# Tuning a minibinder against methylglyoxal synthase

The most distinctive residue at this site is an arginine, long and positively charged, on a helix beside an extended stretch of loop. It belongs to methylglyoxal synthase from an Anaerolineae bacterium, the target of a 66-residue minibinder. All structures here are computed, and every binding outcome is a prediction drawn from them, not a measurement.

Target sequence: MESRKKRIALVADEQRMPELLDWAKFNRDLLAEYEIYTIGSAVSLLTQELEINIVPVRHKVDDQKLQQSESDIDFLVVFVEASRTPFEDPDVKALLDNATFRNVPIAGNRRAADHMFPSCLALSE

Starting binder: SLYDYSNTIRVEVPLDDPDDPNEPITVYMYRRPGESEDEIRARARALLKKYFASLADRPFRVYYLN

This is the structural model for those sequences.
């Protein structure tokens, strides 16, 4: 029996968003195997640019339930400036903190994402 | 701010090509309370081995995000 599709979250700050989009466009065949998530403010941009279905990571205003993840993310790709934490966007910080606490593998730049998904390296060489 | 604690560690794996200095491979992981530096480095190596191909055999740097 097949398990559910794996879930990947794609997030970037403003300066790194072009690199995230370029990586995602290059890897469209890989991403087709995943349910694609992002923070709510990025859903429209990623949907338009990648022409795929993007699901927002949910942040509910429910005091007791919000502490549990509504999104079981399996892989996180977070492209942020190396000298900054994702602290400046509370949604990005919350996602990163939750993912690290749950030991979700997190690729912090394009090079890391290429090694996390080695089929990209094999194809592009 | 209330959320200003450093529970996130950045792990940087430099590429071994001094003639083509690429951006290092950047990975994040959680800092557990009471972990020694040796324990943190062991977890970083295990994470790299499990999810980032054979990068665990490479030198890496650890940065605490405070």
């Amino acid at each position: 029996m097949e398990s559910r599709k794996k879930r990947i979250a794609l997030v970037a700050d403003e300066q790194r968003m072009p690199e995230l989009l370029d990586w995602a466009k290059f890897n469209r065949d890989l991403l087709a195997e995943y349910e694609i998530y992002t923070i709510g403010s990025a859903v429209s941009l990623l949907t338009q640019e990648l022409e795929i279905n993007i699901v927002p990571v949910r942040h509910k205003v429910d005091d007791q339930k919000l502490q549990q993840s509504e999104s079981d993310i399996d892989f996180l790709v977070v492209f942020v400036e190396a000298s900054r934490t994702p602290f400046e966007d509370p949604d990005v910080k919350a996602l990163l903190d939750n993912a690290t606490f749950r030991n979700v593998p997190i690729a912090g730049n394009r090079r890391a994402a290429d090694h996390m998904f080695p089929s990209c390296l094999a194809l592009s060489e | 701010s209330l959320y200003d604690y450093s529970n996130t560690i950045r792990v940087e794996v430099p590429l071994d090509d001094p003639d083509d200095p690429n951006e290092p491979i950047t990975v994040y992981m959680y800092r557990r309370p009471g972990e020694s530096e040796d324990e943190i480095r062991a977890r970083a190596r295990a994470l790299l081995k499990k999810y980032f191909a054979s990068l665990a055999d490479r030198p890496f740097r650890v940065y605490y995000l405070n």

Mutations are always in the binder. Each mutant is built on the current lead, the best design so far, and compared with it.

## 1. Pro24→Ala

Pro24, in the loop before the binder's second strand, hydrogen-bonds through its backbone to target Asn109. Alanine likely makes this a looser binder, so the starting design stays. No reliable binding pose emerges, which leaves the cause unclear.

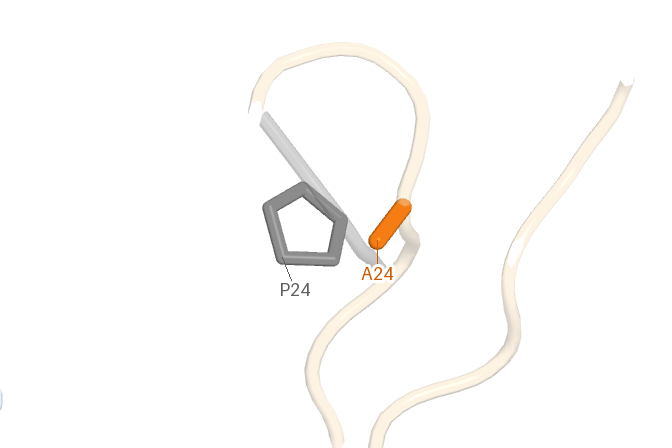
Pro24→Ala, with no target residue near enough to draw; close-ups show old side chains in gray, new ones in orange and target residues in blue. Each close-up shows one of several predicted models, with close polar atoms joined by dashes; the text follows the consensus of the predictions, so the two can differ.

## 2. Glu23→Ser

Glu23, in the same loop, forms a salt bridge with target Arg16. With serine, predicted binding deteriorates, and the mutation is dropped. Again the complex cannot be modelled with confidence. Losing the acid is a plausible cause, since serine has neither its charge nor its reach.

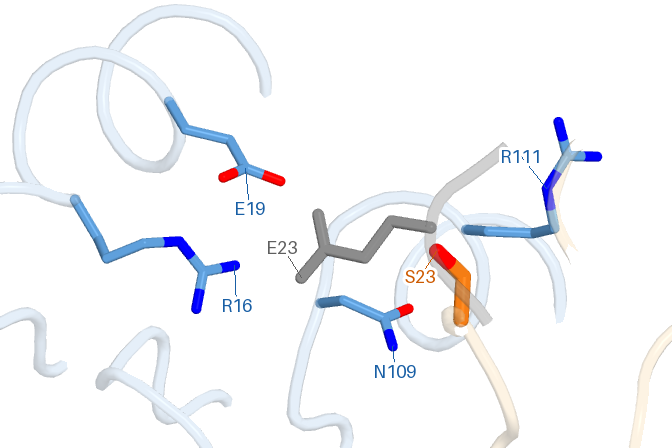
Glu23→Ser beside target Arg16, Glu19, Asn109 and Arg111.

## 3. Tyr30→Arg

Tyr30, on the second strand, rests against target Thr100. The mutation is predicted to enhance affinity, and this mutant becomes the current lead. Arginine keeps that contact and also reaches target Phe101. Its long, flexible side chain probably covers more of this helix than the tyrosine ring can.

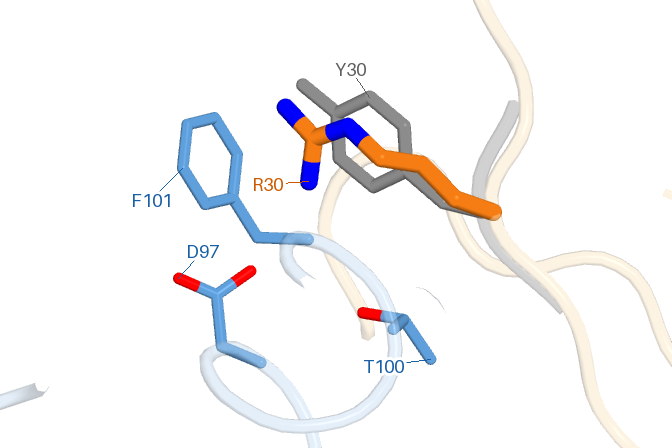
Tyr30→Arg with target Asp97, Thr100 and Phe101.

## 4. Val27→Thr

Val27, also on the second strand, only grazes target Ile106, Gly108 and Ala112. With threonine, the modelled complex strengthens greatly, and the mutation is kept.

Thr27 hydrogen-bonds to the backbone of target Ile106, while binder Leu65 picks up target Pro86. Threonine has nearly valine's shape and suits a strand equally well, so the likely gain is a hydroxyl that satisfies the target backbone without adding bulk.

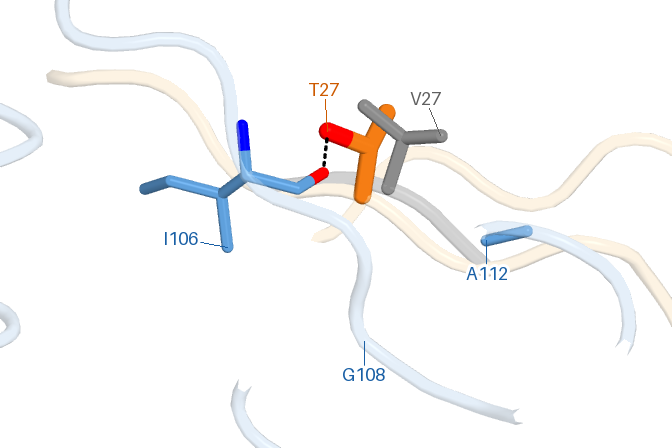
Val27→Thr with target Ile106, Gly108 and Ala112.

## 5. Glu23→Leu

In the current lead, Glu23 lies near target Glu19, a like charge. The expectation for leucine is weaker binding, so it is not kept. Leu23 merely brushes target Asn109 and Arg111, and binder Leu65 loses target Pro86. Any relief from repulsion apparently fails to pay for removing an acid from this arginine-rich patch.

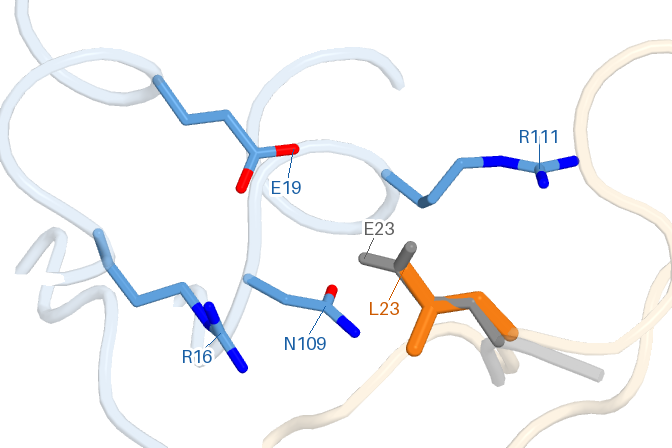
Glu23→Leu near target Arg16, Glu19, Asn109 and Arg111.

## 6. Tyr3→Ser/Phe52→Asp

Both are binder loop residues: Tyr3 lies against target Glu88, Pro90 and Lys93, and Phe52 against target Ala112, His115 and Met116. The pair likely loosens binding and is discarded.

Ser3 holds no lasting contact and Asp52 just skims target His115, although binder Tyr51 gains target Met116. Both swaps remove aromatic packing, so neither can be blamed alone.

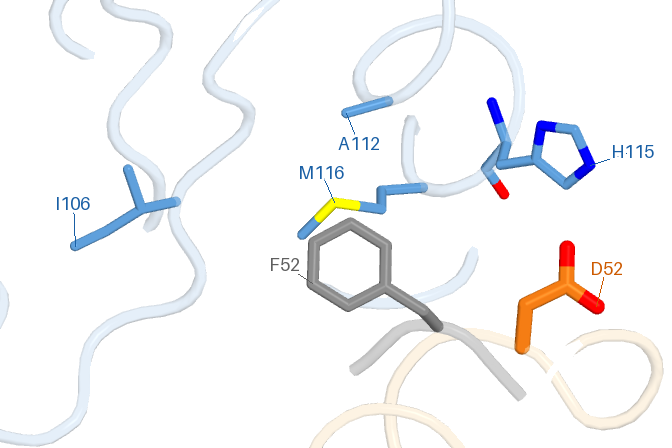
Phe52→Asp with target Ile106, Ala112, His115 and Met116.

## 7. Tyr51→Gln

Tyr51, on the binder's helix, sits against target Pro105. Predicted binding holds steady with glutamine, and the current lead stays. Gln51 keeps the proline contact, and binder Tyr5 gains target Phe87. The ring at 51 appears dispensable.

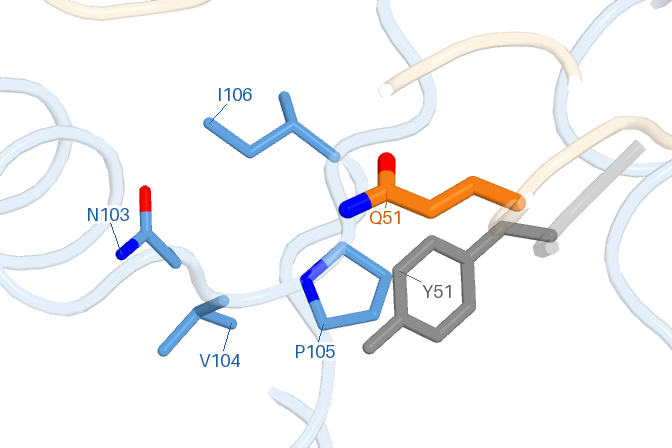
Tyr51→Gln with target Asn103, Val104, Pro105 and Ile106.

## 8. Glu23→Tyr

Glu23 is still the loop acid close to target Glu19. Tyrosine is computed to reduce affinity and is set aside. It leans on target Arg111, and binder Tyr51 gains target Phe75, but binder Leu65 loses target Pro86. Small, aliphatic and aromatic replacements have all fallen short, suggesting that the charge matters.

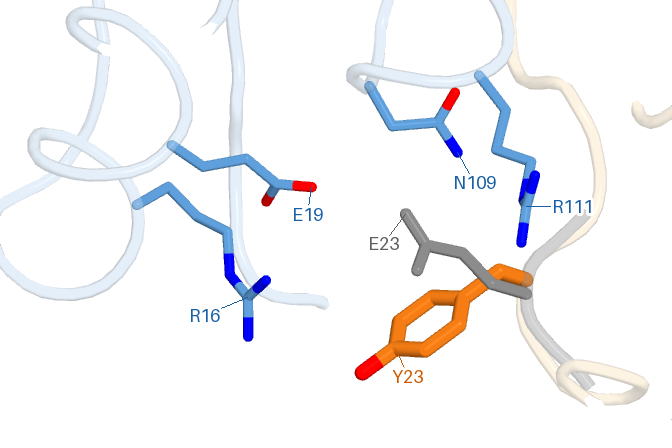
Glu23→Tyr amid target Arg16, Glu19, Asn109 and Arg111.

## 9. Pro24→His

Pro24 contributes its backbone hydrogen bond to target Asn109. With histidine, the modelled complex is about as stable as before, so proline stays.

The backbone bond survives, and binder Glu23 gains packing and a salt bridge with target Arg111. Against that, binder Thr26 loses a hydrogen bond to target Asn109, and binder Leu65 loses target Pro86. Proline is apparently not essential, and the contacts do not explain why alanine fares worse.

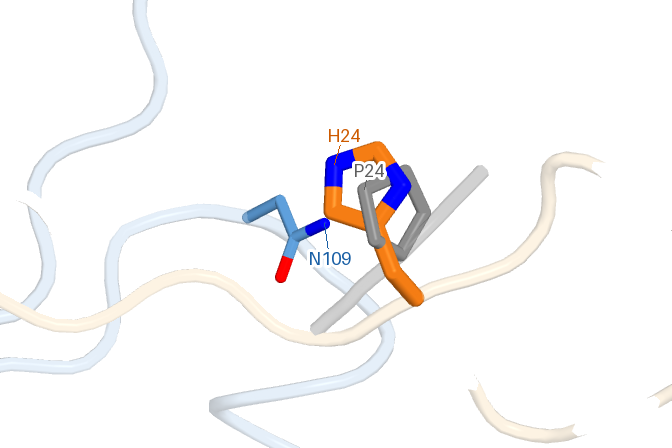
Pro24→His beside target Asn109.

## 10. Tyr51→Arg

Tyr51 contacts target Pro105 from the binder's helix. I would expect arginine to weaken binding, and it is not carried forward.

The pose shifts, with Arg51 forming a salt bridge to target Asp22 while sitting near the like-charged target Arg110. Binder Phe52 loses target Met116, and binder Leu65 loses target Pro86. The new ion pair seems to cost more in packing than it returns.

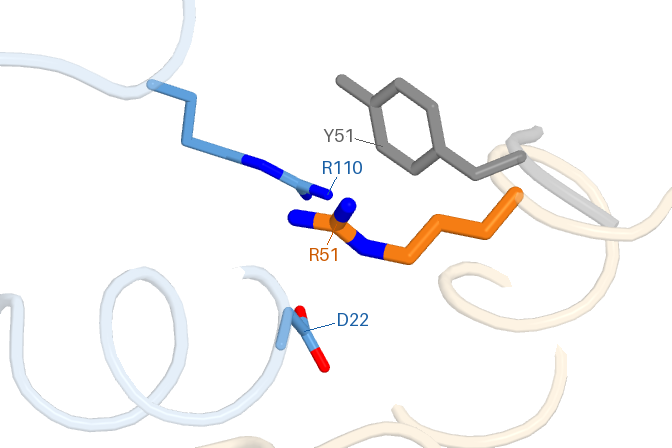
Tyr51→Arg with target Asp22 and Arg110, the old binder overlaid on the new pose.

## 11. Phe52→His

Phe52 nestles against Ala112, His115 and Met116 on the target helix. Histidine likely makes a much looser binder and is dropped. It makes only glancing contact with target His115 and Ser119. This lone mutation suggests that a smaller, polar ring cannot replace phenylalanine on a largely nonpolar patch.

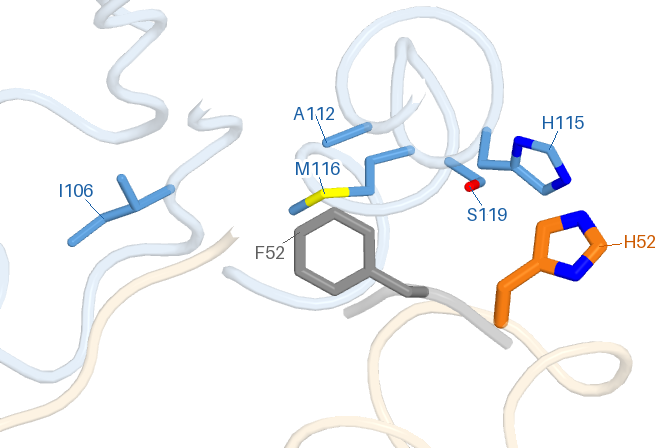
Phe52→His with target Ile106, Ala112, His115, Met116 and Ser119.

## 12. Ile25→Val/Tyr51→Asp

Ile25, on the second strand, touches target Arg111, Ala112 and His115, while Tyr51 touches target Pro105. Predicted binding improves, and both mutations enter the current lead.

Val25 and Asp51 keep the same partners, and binder Glu23 now lies against target Arg111. Smaller side chains may let the binder settle better, but the contacts explain little, and the credit cannot be divided.

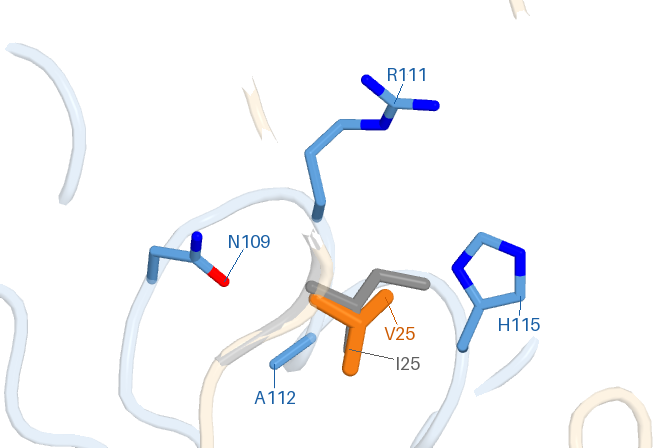
Ile25→Val with target Asn109, Arg111, Ala112 and His115.

## 13. Thr26→Lys/Phe52→Trp

Thr26, on the second strand, pairs backbone to backbone with target Gly108 and hydrogen-bonds to target Asn109. Phe52 covers target Ala112, His115 and Met116. The combination is predicted to reduce affinity sharply and is discarded.

The binder adopts another pose, with Lys26 against the like-charged target Lys25 and Trp52 lacking a stable partner. Either larger side chain could have upset the original fit.

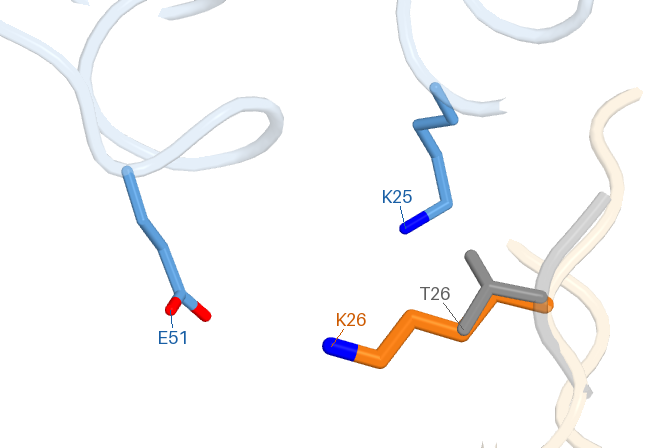
Thr26→Lys with target Lys25 and Glu51, the old binder overlaid on the new pose.

## 14. Phe52→Tyr

Phe52 again starts out against target Ala112, His115 and Met116. With a hydroxyl added, the modelled complex weakens, so phenylalanine stays.

Tyr52 retains that packing and even hydrogen-bonds to the backbone of target Ile106. However, binder Tyr3 loses target Glu88 and Pro90, and binder Asp4 loses its backbone bond to target Lys93. Accommodating the hydroxyl may pull the binder's N-terminus out of place.

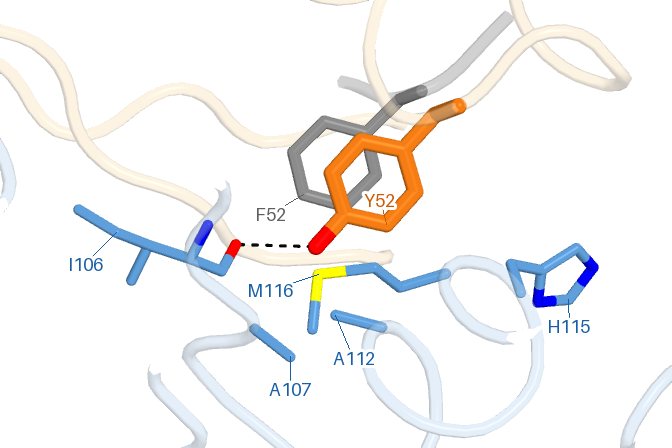
Phe52→Tyr with target Ile106, Ala107, Ala112, His115 and Met116.

## 15. Asp51→Met

Asp51 rests on target Pro105. My expectation is that methionine weakens binding, and it is not kept.

Met51 still meets the proline, and binder Thr26 adds packing with target Asn109. But binder Tyr3 loses target Glu88 and Lys93, and binder Asp4 also lets go of that lysine. The cost seems to arise at these distant contacts, with no evident reward for a greasier side chain.

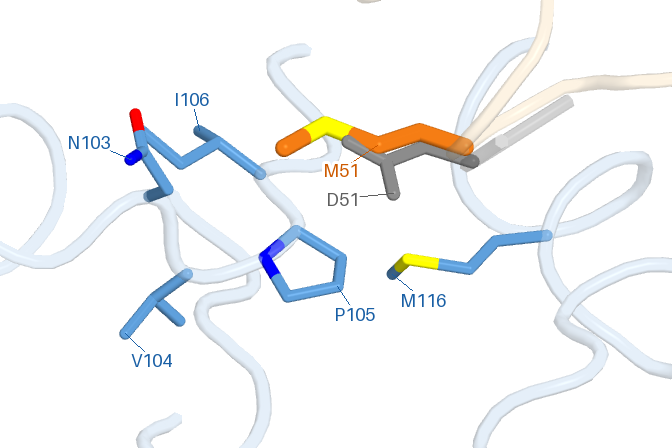
Asp51→Met with target Asn103, Val104, Pro105, Ile106 and Met116.

## 16. Leu15→Asp/Phe52→Asn

Leu15, in a binder loop, lies along target Arg111, and Phe52 occupies its patch at target Ala112, His115 and Met116. Together these mutations likely give a far looser binder, and both are dropped. No trustworthy pose is found. Losing Phe52 could be enough, judging by histidine, so Asp15's own effect is unknown.

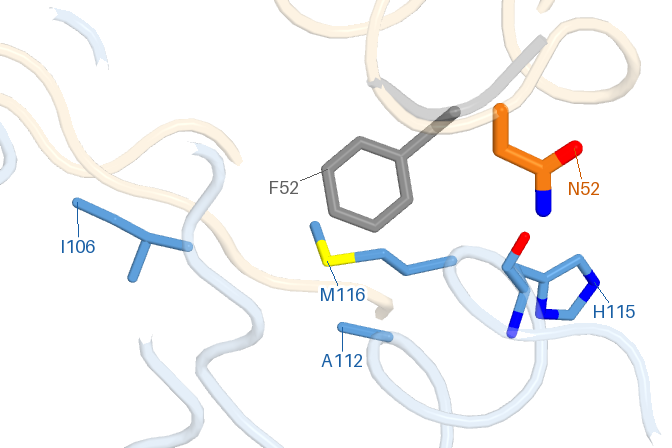
Phe52→Asn overlaid on the earlier pose, with target Ile106, Ala112, His115 and Met116.

## 17. Asp20→Lys

Asp20, in a binder loop, makes a salt bridge and a backbone hydrogen bond with target Arg111. Predicted binding is about unchanged with lysine, and the current lead stands.

Lys20 simply lies against the arginine, and binder Glu23 loses its salt bridge to target Arg16. Possibly in compensation, binder Arg10 bonds to the backbone of target Ala82, and binder Thr26 packs against target Asn109.

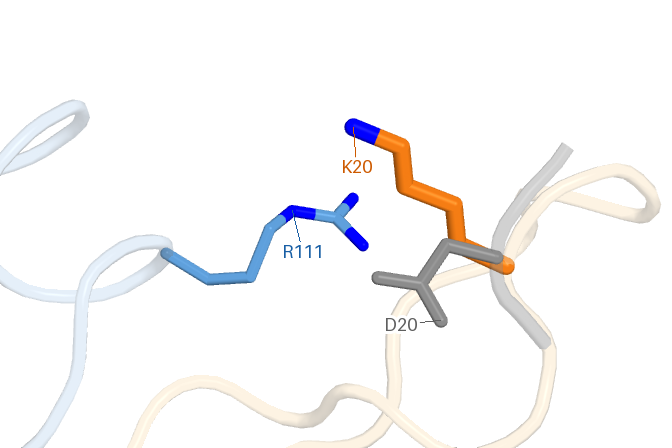
Asp20→Lys beside target Arg111.

## 18. Asp17→Gly/Ser54→Asn

Both sit in binder loops: Asp17 packs and forms a salt bridge with target Arg111, while Ser54 hardly reaches target His115. The mutant is computed to have lower affinity and is set aside.

Neither new residue keeps a consistent target contact. Binder Tyr3 also loses target Glu88 and Pro90, and binder Asp4 loses target Lys93. The missing salt bridge is a reasonable suspect, but it is not tested alone.

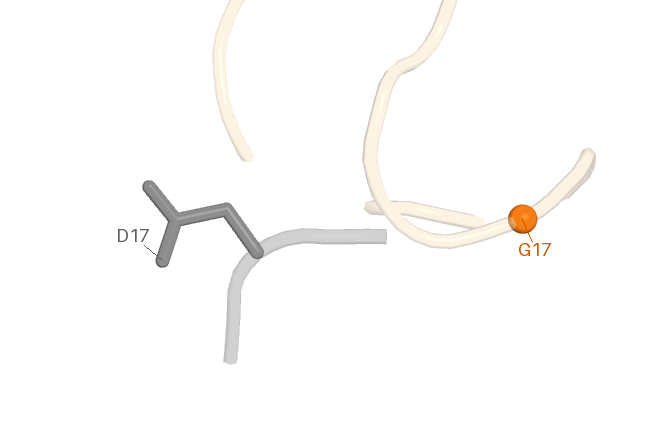
Asp17→Gly, with the old binder overlaid on the new pose and no target residue near enough to draw.

## What this target wants

The best design is mutant 12, carrying Ile25→Val/Val27→Thr/Tyr30→Arg/Tyr51→Asp. It is predicted to bind far better than the start, with a confidently modelled interface.

Final binder: SLYDYSNTIRVEVPLDDPDDPNEPVTTYMRRRPGESEDEIRARARALLKKDFASLADRPFRVYYLN

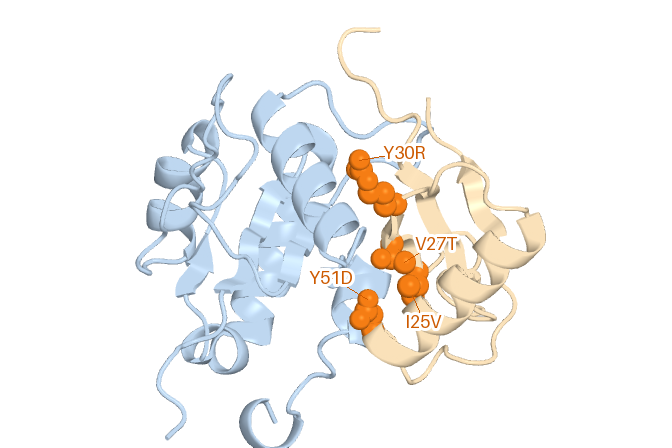
The final complex, with the target in pale blue, the binder in pale orange and the changed side chains as orange spheres.

The predictions favor a binder strand laid along the target loop from Ile106 to Asn109. On that strand, keep Thr26 for its hydrogen bonds and Thr27 for its small, well-placed hydroxyl. A branched nonpolar residue fits at 25, and arginine at 30 spans target Thr100 and Phe101.

They also favor phenylalanine at binder position 52, against target Ala112, His115 and Met116, where even tyrosine falls short. Position 51 is more tolerant: the best design has aspartate, while arginine and methionine are disfavored.

Around target Arg16 and Arg111, the models prefer to keep binder Glu23 and probably Asp17, whereas Asp20 is negotiable. Avoid small polar residues at 52, neutral replacements at 23 and alanine at 24. Finally, watch binder Tyr3, Asp4 and Leu65, since a new local bond can come with lost contacts there and weaker predicted binding overall.